# Designing a nanobody against a dinitrogenase iron-molybdenum cofactor protein

An acidic protein surface poses a problem of compensation. Its carboxylates are well solvated, and a binder that covers them must replace the water it displaces while still fitting the nonpolar groups nearby. The site considered here, on a dinitrogenase iron-molybdenum cofactor protein from Bacillota, is of this kind. It includes a loop carrying E45 and P46, a helix carrying D51, F52 and E55, a second helix carrying L73 and S77, and a strand running from L36 to R40.

Target sequence: MMKIAVAAEGDKVSLHFGKCPEFRVFHVEGGKVQALETLRNPGDEPGAIPDFLAEHGVSVVIAGGMGPRAEKLLKDSGIQVVTGVLGPVEDIVKSYLEGSL

Starting nanobody sequence: QVQLVESGGGLVQAGDSLRLACAASGITFSSTSMGWFRQAPGKEREYIARIGYIGLRTYYADSVKGRYTISRDNAKNTAYLQMNSLKPEDTANYYCAARVPVRDGNVTYLEQYWGQGTQVTVSS

Co-folded model of the target and the binder:
Amino acid sequence: MMKIAVAAEGDKVSLHFGKCPEFRVFHVEGGKVQALETLRNPGDEPGAIPDFLAEHGVSVVIAGGMGPRAEKLLKDSGIQVVTGVLGPVEDIVKSYLEGSL
Amino acid sequence: QVQLVESGGGLVQAGDSLRLACAASGITFSSTSMGWFRQAPGKEREYIARIGYIGLRTYYADSVKGRYTISRDNAKNTAYLQMNSLKPEDTANYYCAARVPVRDGNVTYLEQYWGQGTQVTVSS
Repeated sequence: MMKIAVAAEGDKVSLHFGKCPEFRVFHVEGGKVQALETLRNPGDEPGAIPDFLAEHGVSVVIAGGMGPRAEKLLKDSGIQVVTGVLGPVEDIVKSYLEGSL
Repeated sequence: QVQLVESGGGLVQAGDSLRLACAASGITFSSTSMGWFRQAPGKEREYIARIGYIGLRTYYADSVKGRYTISRDNAKNTAYLQMNSLKPEDTANYYCAARVPVRDGNVTYLEQYWGQGTQVTVSS
């Protein structure tokens, strides 16, 4: 079971990892989405979001943009970081799982 | 029920050190992020420090960086704040905080719980 968290604003990937309202979390097994859940942004205290995602067992984070400190904290926790993507959350996750991001 | 009890406050002189403790109950302490805030009279509550539990990462507000150290002892369910080189502007009521995951259906968020505070007064 792998967990992919997408920084989301509505149905679209957010440009703002630190300010997005929520993270849409896709539970993936065998290349297929098995479940969905939502993590509300825990706020802007230093390290709060990376720590929260790591606690939740997230393996991959996808966002439109991310600051270097957040990226480092995520990578230090063993989380794969994918940035520079935009569009509907479901389309981006499908592309990631197909290897076309 | 979550309960956070601060201790260790008091009256000290500028330049002194003081160690605050926060005893926690009603939570799974070893998987809870702990923090310290302070509030001087007539001012808004100010974030001071936070300690996570994964990798035990620590974070500090610029106003206390280098002078304060947050730590935790999971065997005692207690977080600590070591305060060195105290200044009169550090005078405040110091609050312990815990961030506890809450699940509501398919949504998870962090809920923050507060202690009642312990007063630190630094005289010049």

Residues are numbered sequentially along each chain, without an antibody numbering scheme. All structures and changes in binding are computed, and none is measured experimentally. At the outset, the binder's CDR2 faces the target's helices and loop, while CDR3 pairs with the strand. Each step mutates the parent sequence, meaning the best design so far, and is judged against it.

## 1. R57E+R99H

Binder R57, in CDR2, forms a salt bridge with target D51, lies against target L73, and hydrogen-bonds to the L73 backbone and to S77. Binder R99, in CDR3, pairs with target E45 and bonds to the backbone of target P42.

R57E+R99H leaves the predicted hold on the target far looser than that of the parent sequence. No reliable pose emerges, so new contacts cannot be described. Removing positive charge and adding a carboxylate near target D51 is plausibly unfavorable, although the mutations cannot be judged separately.

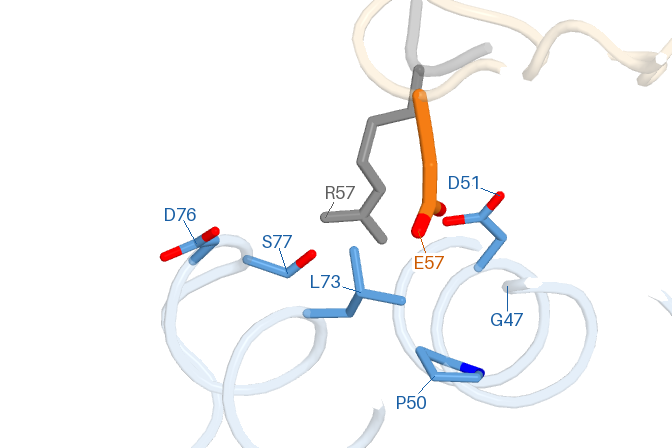
R57E, with the variant laid onto the earlier pose, showing the old side chain in gray, the new one in orange and target residues including D51, L73 and S77 in blue. These views use one predicted model apiece and draw its polar contacts as dashes; a bond that most other predictions lack is treated as absent in the text.

## 2. R57Y

R57Y alone replaces the arginine that spans target D51, L73 and S77. With tyrosine in place, the binder is predicted to underperform the parent sequence by a wide margin.

The ring rests on target D51 and L73 but makes none of the arginine's polar contacts, and binder Y59 loses its own hydrogen bond to D51. Packing alone seems a poor substitute for polar bonding here.

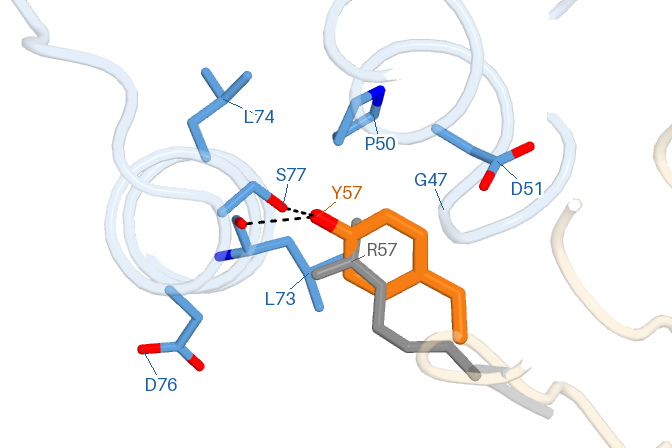
R57Y beside target D51, L73 and S77.

## 3. I54F+Y59W

Both mutations enlarge CDR2 side chains. Binder I54 touches target E55, while binder Y59 covers target P46, G47 and D51 and hydrogen-bonds to D51.

The computed effect of I54F+Y59W is to weaken binding greatly, and the complex has no dependable pose. The larger rings may crowd the interface, and tryptophan lacks the tyrosine hydroxyl, but neither mutation can be blamed individually.

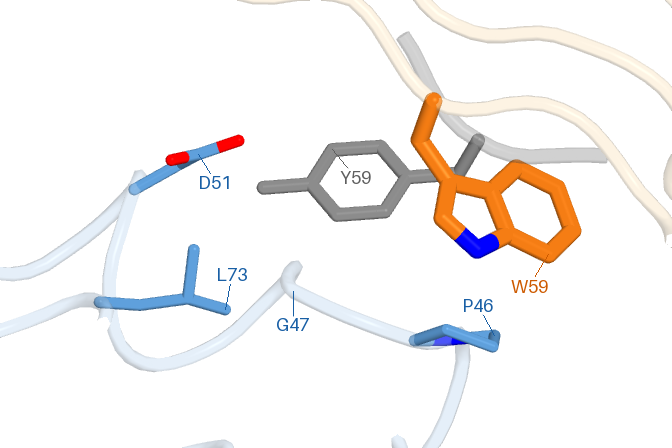
Y59W with target P46, G47, D51 and L73.

## 4. G55L

Binder G55, in CDR2, has no persistent contact with the target. Relative to the parent sequence, G55L makes the modelled interaction neither stronger nor weaker.

The leucine only grazes target D51, A54, E55 and S77, and binder Y53 gains a backbone hydrogen bond to E55. There appears to be room for a side chain, though little for it to grip in this setting. The mutation is not kept.

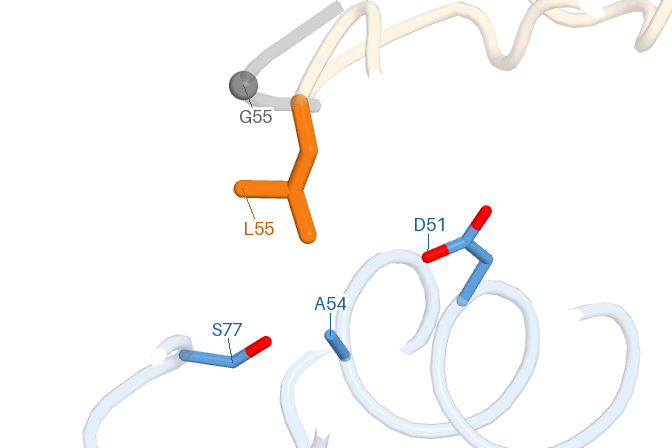
G55L near target D51, A54 and S77.

## 5. Y53G+T108I

Binder Y53, in CDR2, leans on target E55. Binder T108, in CDR3, pairs its backbone with target T38 and R40 and lies against target L39 and F52.

Y53G+T108I tightens the predicted hold on the target, and the variant becomes the parent sequence. G53 makes a backbone hydrogen bond to target E55, while I108 keeps all of the threonine's contacts. Isoleucine retains the β-branching that favors a strand and probably suits its nonpolar neighbors better, while glycine may let CDR2 settle against the helix. Either could account for the gain.

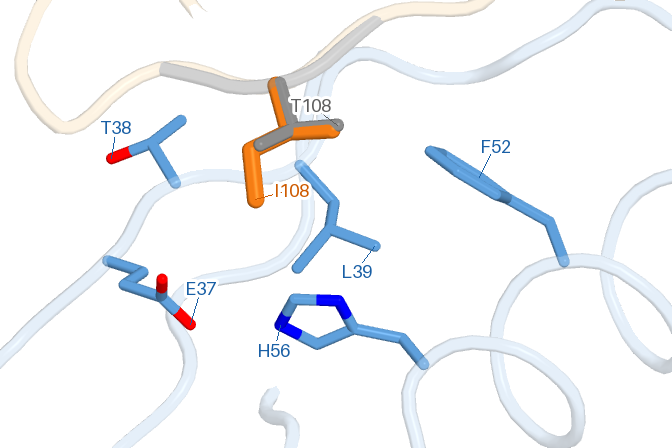
T108I beside target T38, L39 and F52.

## 6. G52L+L110K

Binder G52, in CDR2, only brushes target E55, and binder L110, in CDR3, sits on target P42 and F52. With G52L+L110K, the binder is expected to fall far short of the parent sequence.

L52 presses on target D51, and K110 keeps target F52 and gains a salt bridge to E55 but leaves P42. Binder G53 and I54 lose contacts with E55, and binder R57 loses its bond to the backbone of target L73. Bulk at position 52 may displace CDR2, or lysine may suit the nonpolar patch poorly. The new salt bridge evidently does not compensate.

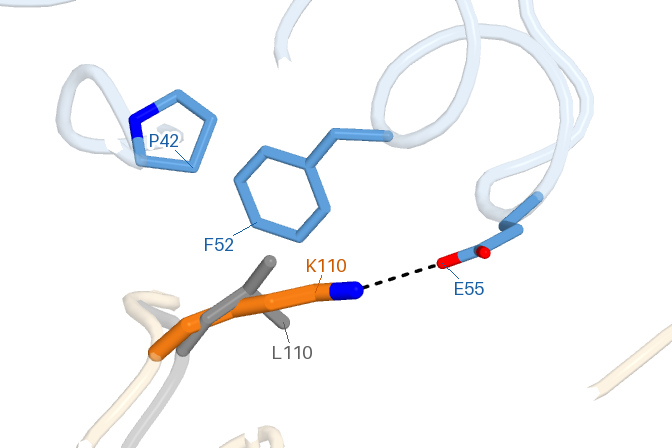
L110K with target P42, F52 and E55.

## 7. G55L+Q112K

Neither binder G55 nor Q112, in CDR3, touches the target consistently. The predicted effect of G55L+Q112K is to strengthen binding, and both mutations enter the parent sequence.

K112 forms a salt bridge with target E45, while binder R50 exchanges its own bridge to E45 for packing against E45 and A48. L55 now rests on target D51 and E55, and the backbones of binder I54 and L55 bond to E55 in place of G53. Since G55L was neutral in step 4, the added charge is an attractive explanation, but the intervening mutations may also have given leucine a better seat.

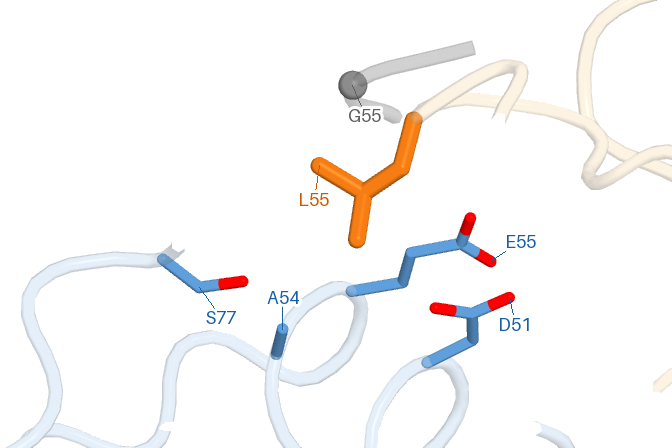
G55L beside target D51, A54, E55 and S77.

## 8. V107T

Binder V107 lies against target R40 in the paired stretch of CDR3. V107T leaves the computed interaction about as strong as before and is not retained.

Threonine keeps the R40 contact and also touches target T38. The two side chains are similar in size and branching, so shape may matter more than polarity here.

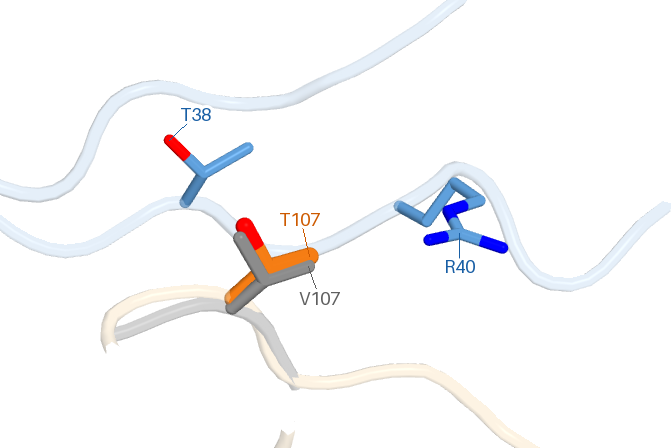
V107T beside target T38 and R40.

## 9. I54T+Y59H

Binder I54 touches target E55 and bonds to it through the backbone. Binder Y59 now covers target P46, G47, D51 and L73 and hydrogen-bonds to D51.

I54T+Y59H leaves the predicted hold as it was, so the parent sequence stands. H59 reproduces the tyrosine's contacts, suggesting that a modest ring able to hydrogen-bond is sufficient. T54 nearly loses target E55, but binder G53 regains its bond to that residue and binder R50 its bridge to target E45, which may offset the loss.

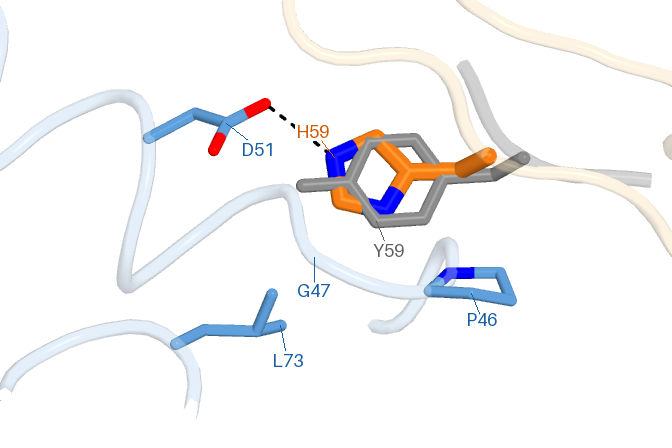
Y59H with target P46, G47, D51 and L73.

## 10. R50Y

Binder R50, in CDR2, bridges to target D51, bonds to the backbone of target P46 and G47, and lies against target E45 and A48. With R50Y, the binder is predicted to underperform the parent sequence.

Tyrosine finds no lasting contact. Binder S33 picks up a hydrogen bond to target D51, but binder R57 loses its bonds to D51 and the L73 backbone. The cost may lie in this wider disturbance, which leaves D51 paired with neither arginine.

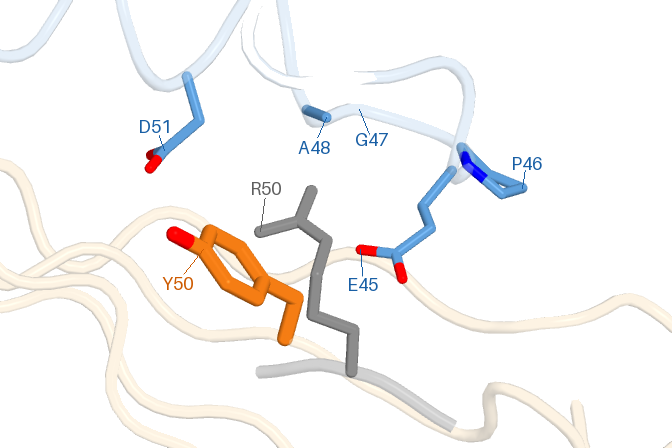
R50Y near target E45, P46, G47, A48 and D51.

## 11. R50W

R50W replaces the same arginine, with its bonds to the target loop and D51, by a larger aromatic residue. The modelled effect is to leave binding essentially as it is, and R50 stays.

Tryptophan also makes no consistent contact, and binder R99 loses its bond to target P42. Binder R57, however, keeps its bridge to target D51, which may explain the difference from tyrosine. Despite its extensive contacts, R50 appears replaceable.

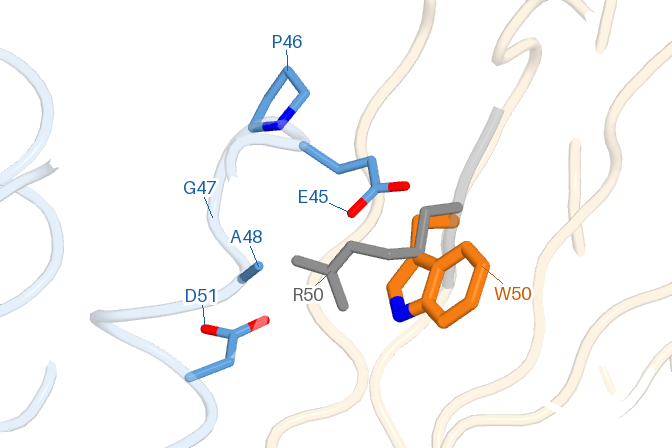
R50W near target E45, P46, G47, A48 and D51.

## 12. I54L+R57Y

Binder I54 packs against and bonds to target E55, while binder R57 reaches target D51, L73 and S77. Relative to the parent sequence, I54L+R57Y makes the predicted interaction much weaker.

L54 keeps only the packing, and binder L55 loses its contacts with E55. Y57 lies on target G47, D51 and L73 without polar bonds. Step 2 makes tyrosine the likelier cause, although I54L may contribute.

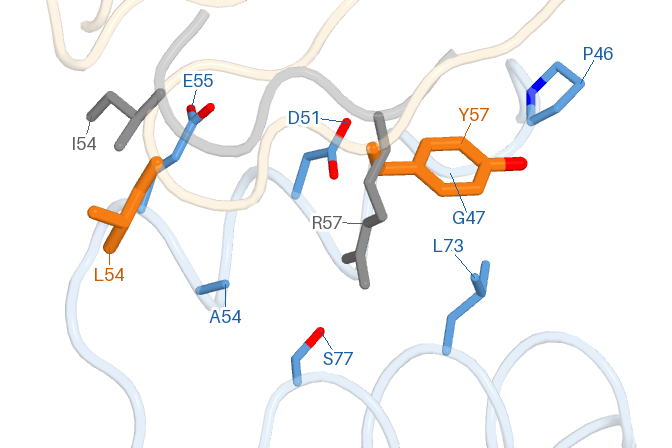
I54L+R57Y with target D51, E55, L73 and S77.

## 13. R57N+Y109F

This step shortens binder R57, the partner of target D51, L73 and S77, and removes the hydroxyl from binder Y109, which rests on target R40 in CDR3. R57N+Y109F leaves the expected hold about the same and is not carried forward.

F109 still rests on R40, so the ring seems to suffice. N57 retains only the hydrogen bond to target S77. Positive charge is thus apparently not essential at position 57, and the S77 bond, which tyrosine lacks, may be what matters.

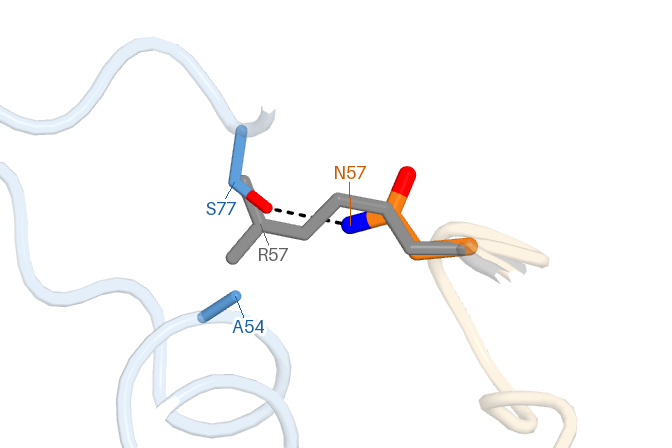
R57N near target A54 and S77, with the old binder laid onto the new pose.

## 14. E111Q

Binder E111, in CDR3, makes no regular contact with the target. With E111Q, the binder is predicted to match the parent sequence, which is unchanged.

Glutamine is likewise out of contact. Removing a negative charge seems to offer little at this distance from the acidic surface.

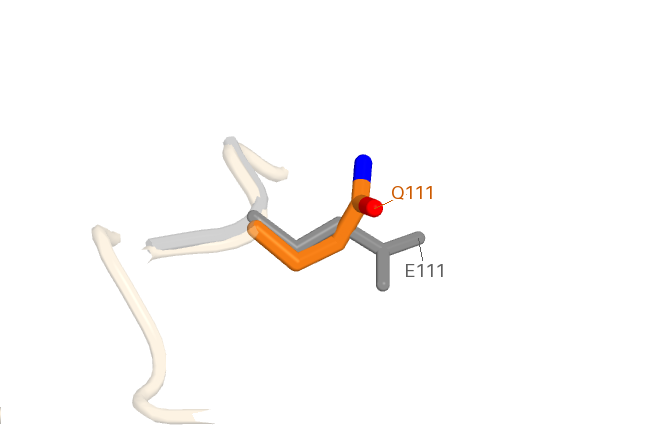
E111Q, with no target residue close enough to be drawn.

## 15. G53P+L110H

Binder G53 now only skims target E55, while binder L110 covers target P42 and F52. G53P+L110H has no appreciable effect on computed binding and is set aside.

P53 touches E55, and H110 keeps both of the leucine's partners, unlike lysine in step 6. A largely neutral ring can apparently cover this patch, and glycine's flexibility does not seem necessary at position 53.

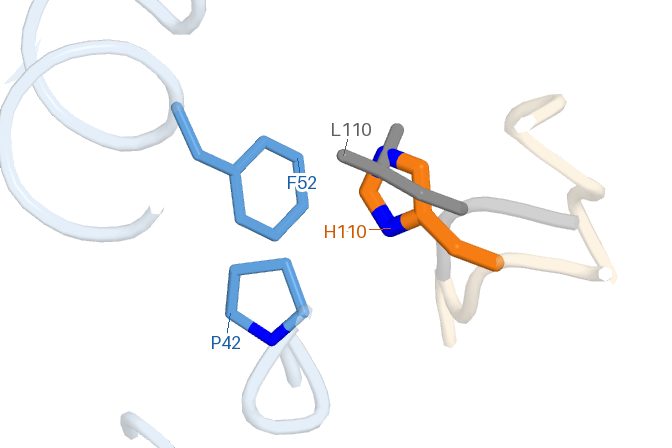
L110H against target P42 and F52.

## 16. G52H+R57S

Binder G52 has only a marginal contact with target E55, whereas binder R57 engages target D51, L73 and S77. G52H+R57S makes the modelled interaction far weaker than that of the parent sequence.

H52 presses on target D51 and E55, while S57 scarcely reaches D51 and makes no bond to S77. Binder R50 and I54 also lose contacts. Crowding at position 52 and insufficient reach at 57 both fit earlier steps, and their effects cannot be separated.

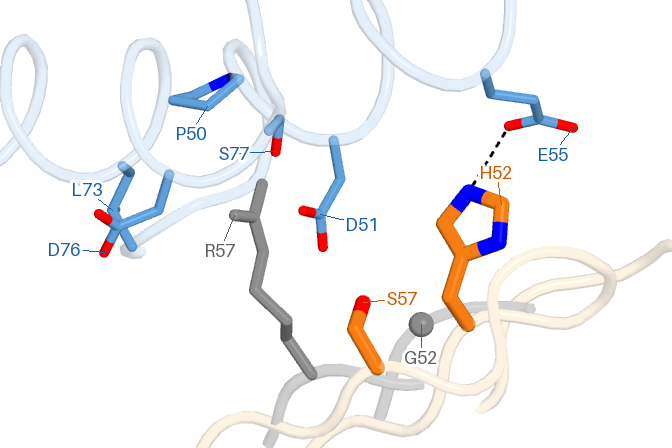
G52H+R57S with target D51, E55, L73 and S77.

## 17. G52S

G52S adds a small polar side chain where binder G52 just brushes target E55. It leaves the predicted hold tighter, and the variant becomes the parent sequence.

Serine fits against target D51 and hydrogen-bonds to E55, although binder L55 loses its contact with D51. It probably fills a small gap that leucine and histidine overfill.

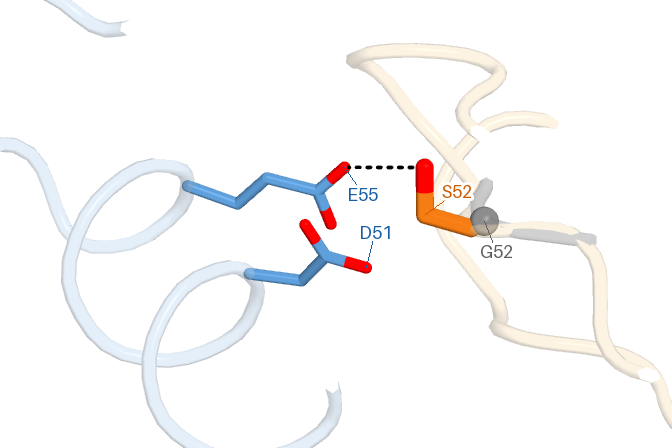
G52S beside target D51 and E55.

## 18. S52A

S52A removes the hydroxyl from binder S52, which touches target D51 and bonds to E55. With alanine in place, the binder is expected to match the parent sequence, and serine is retained.

A52 still touches D51, and binder L55 regains its contact there. The bond to target E55 is lost at no evident cost, suggesting that the advantage over glycine comes mainly from a small side chain filling the space.

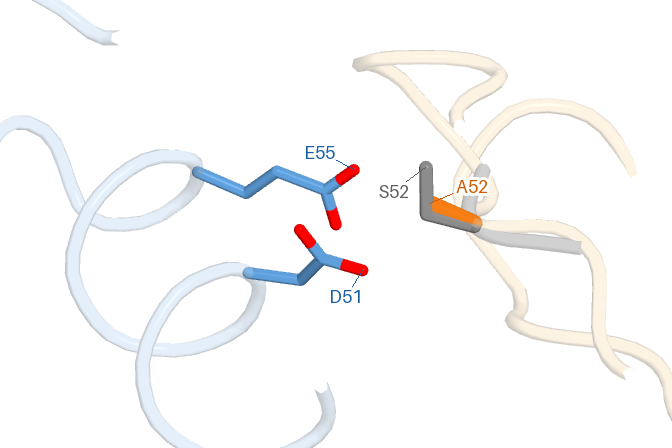
S52A beside target D51 and E55.

## The final design and the requirements of the site

The best design overall comes from step 17 and carries G52S+Y53G+G55L+T108I+Q112K. Its interface is modelled with confidence, and it is predicted to bind far better than the starting nanobody.

Final sequence: QVQLVESGGGLVQAGDSLRLACAASGITFSSTSMGWFRQAPGKEREYIARISGILLRTYYADSVKGRYTISRDNAKNTAYLQMNSLKPEDTANYYCAARVPVRDGNVIYLEKYWGQGTQVTVSS

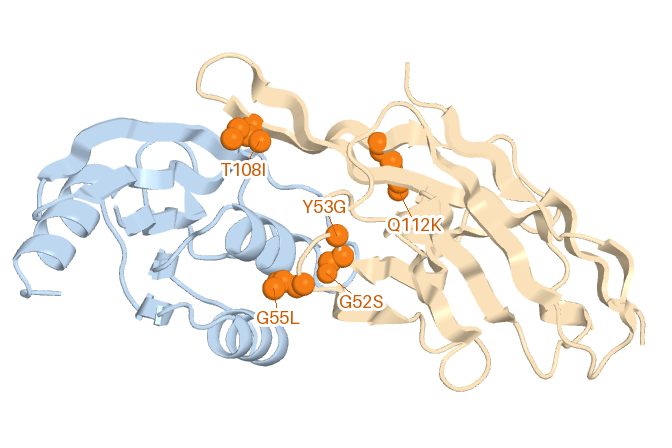
The final complex, with the target in pale blue, the binder in pale orange and the side chains that differ from the start as orange spheres.

The predictions favor a CDR2 that fits closely around target D51 and E55. Binder position 52 is best served by serine or alanine, and position 57 by a polar side chain that reaches target S77, either arginine or, as tested alongside Y109F, asparagine. Position 59 accepts tyrosine or histidine, rings that cover target P46 and bond to D51. Arginine at 50 adds bonds to the target loop, though tryptophan is tolerated, and positions 53 to 55 allow some variety while the CDR2 backbone bonds to E55.

In CDR3, the favored arrangement pairs the backbone of binder N106 and I108 with the target strand. Uncharged side chains at 108 and 110 cover target L39, P42 and F52, while a β-branched residue at 107 and a ring at 109 rest on target R40. Binder R99 and K112 meet target E45, and binder R103 meets target E37.

The predictions argue against tyrosine at binder positions 50 and 57. Less certainly, because these were tested only in pairs, they also disfavor bulk at 52, glutamate or serine at 57, larger aromatics at 54 and 59, histidine at 99 and lysine at 110. Across this acidic site, they favor charge only where it comes with a good fit.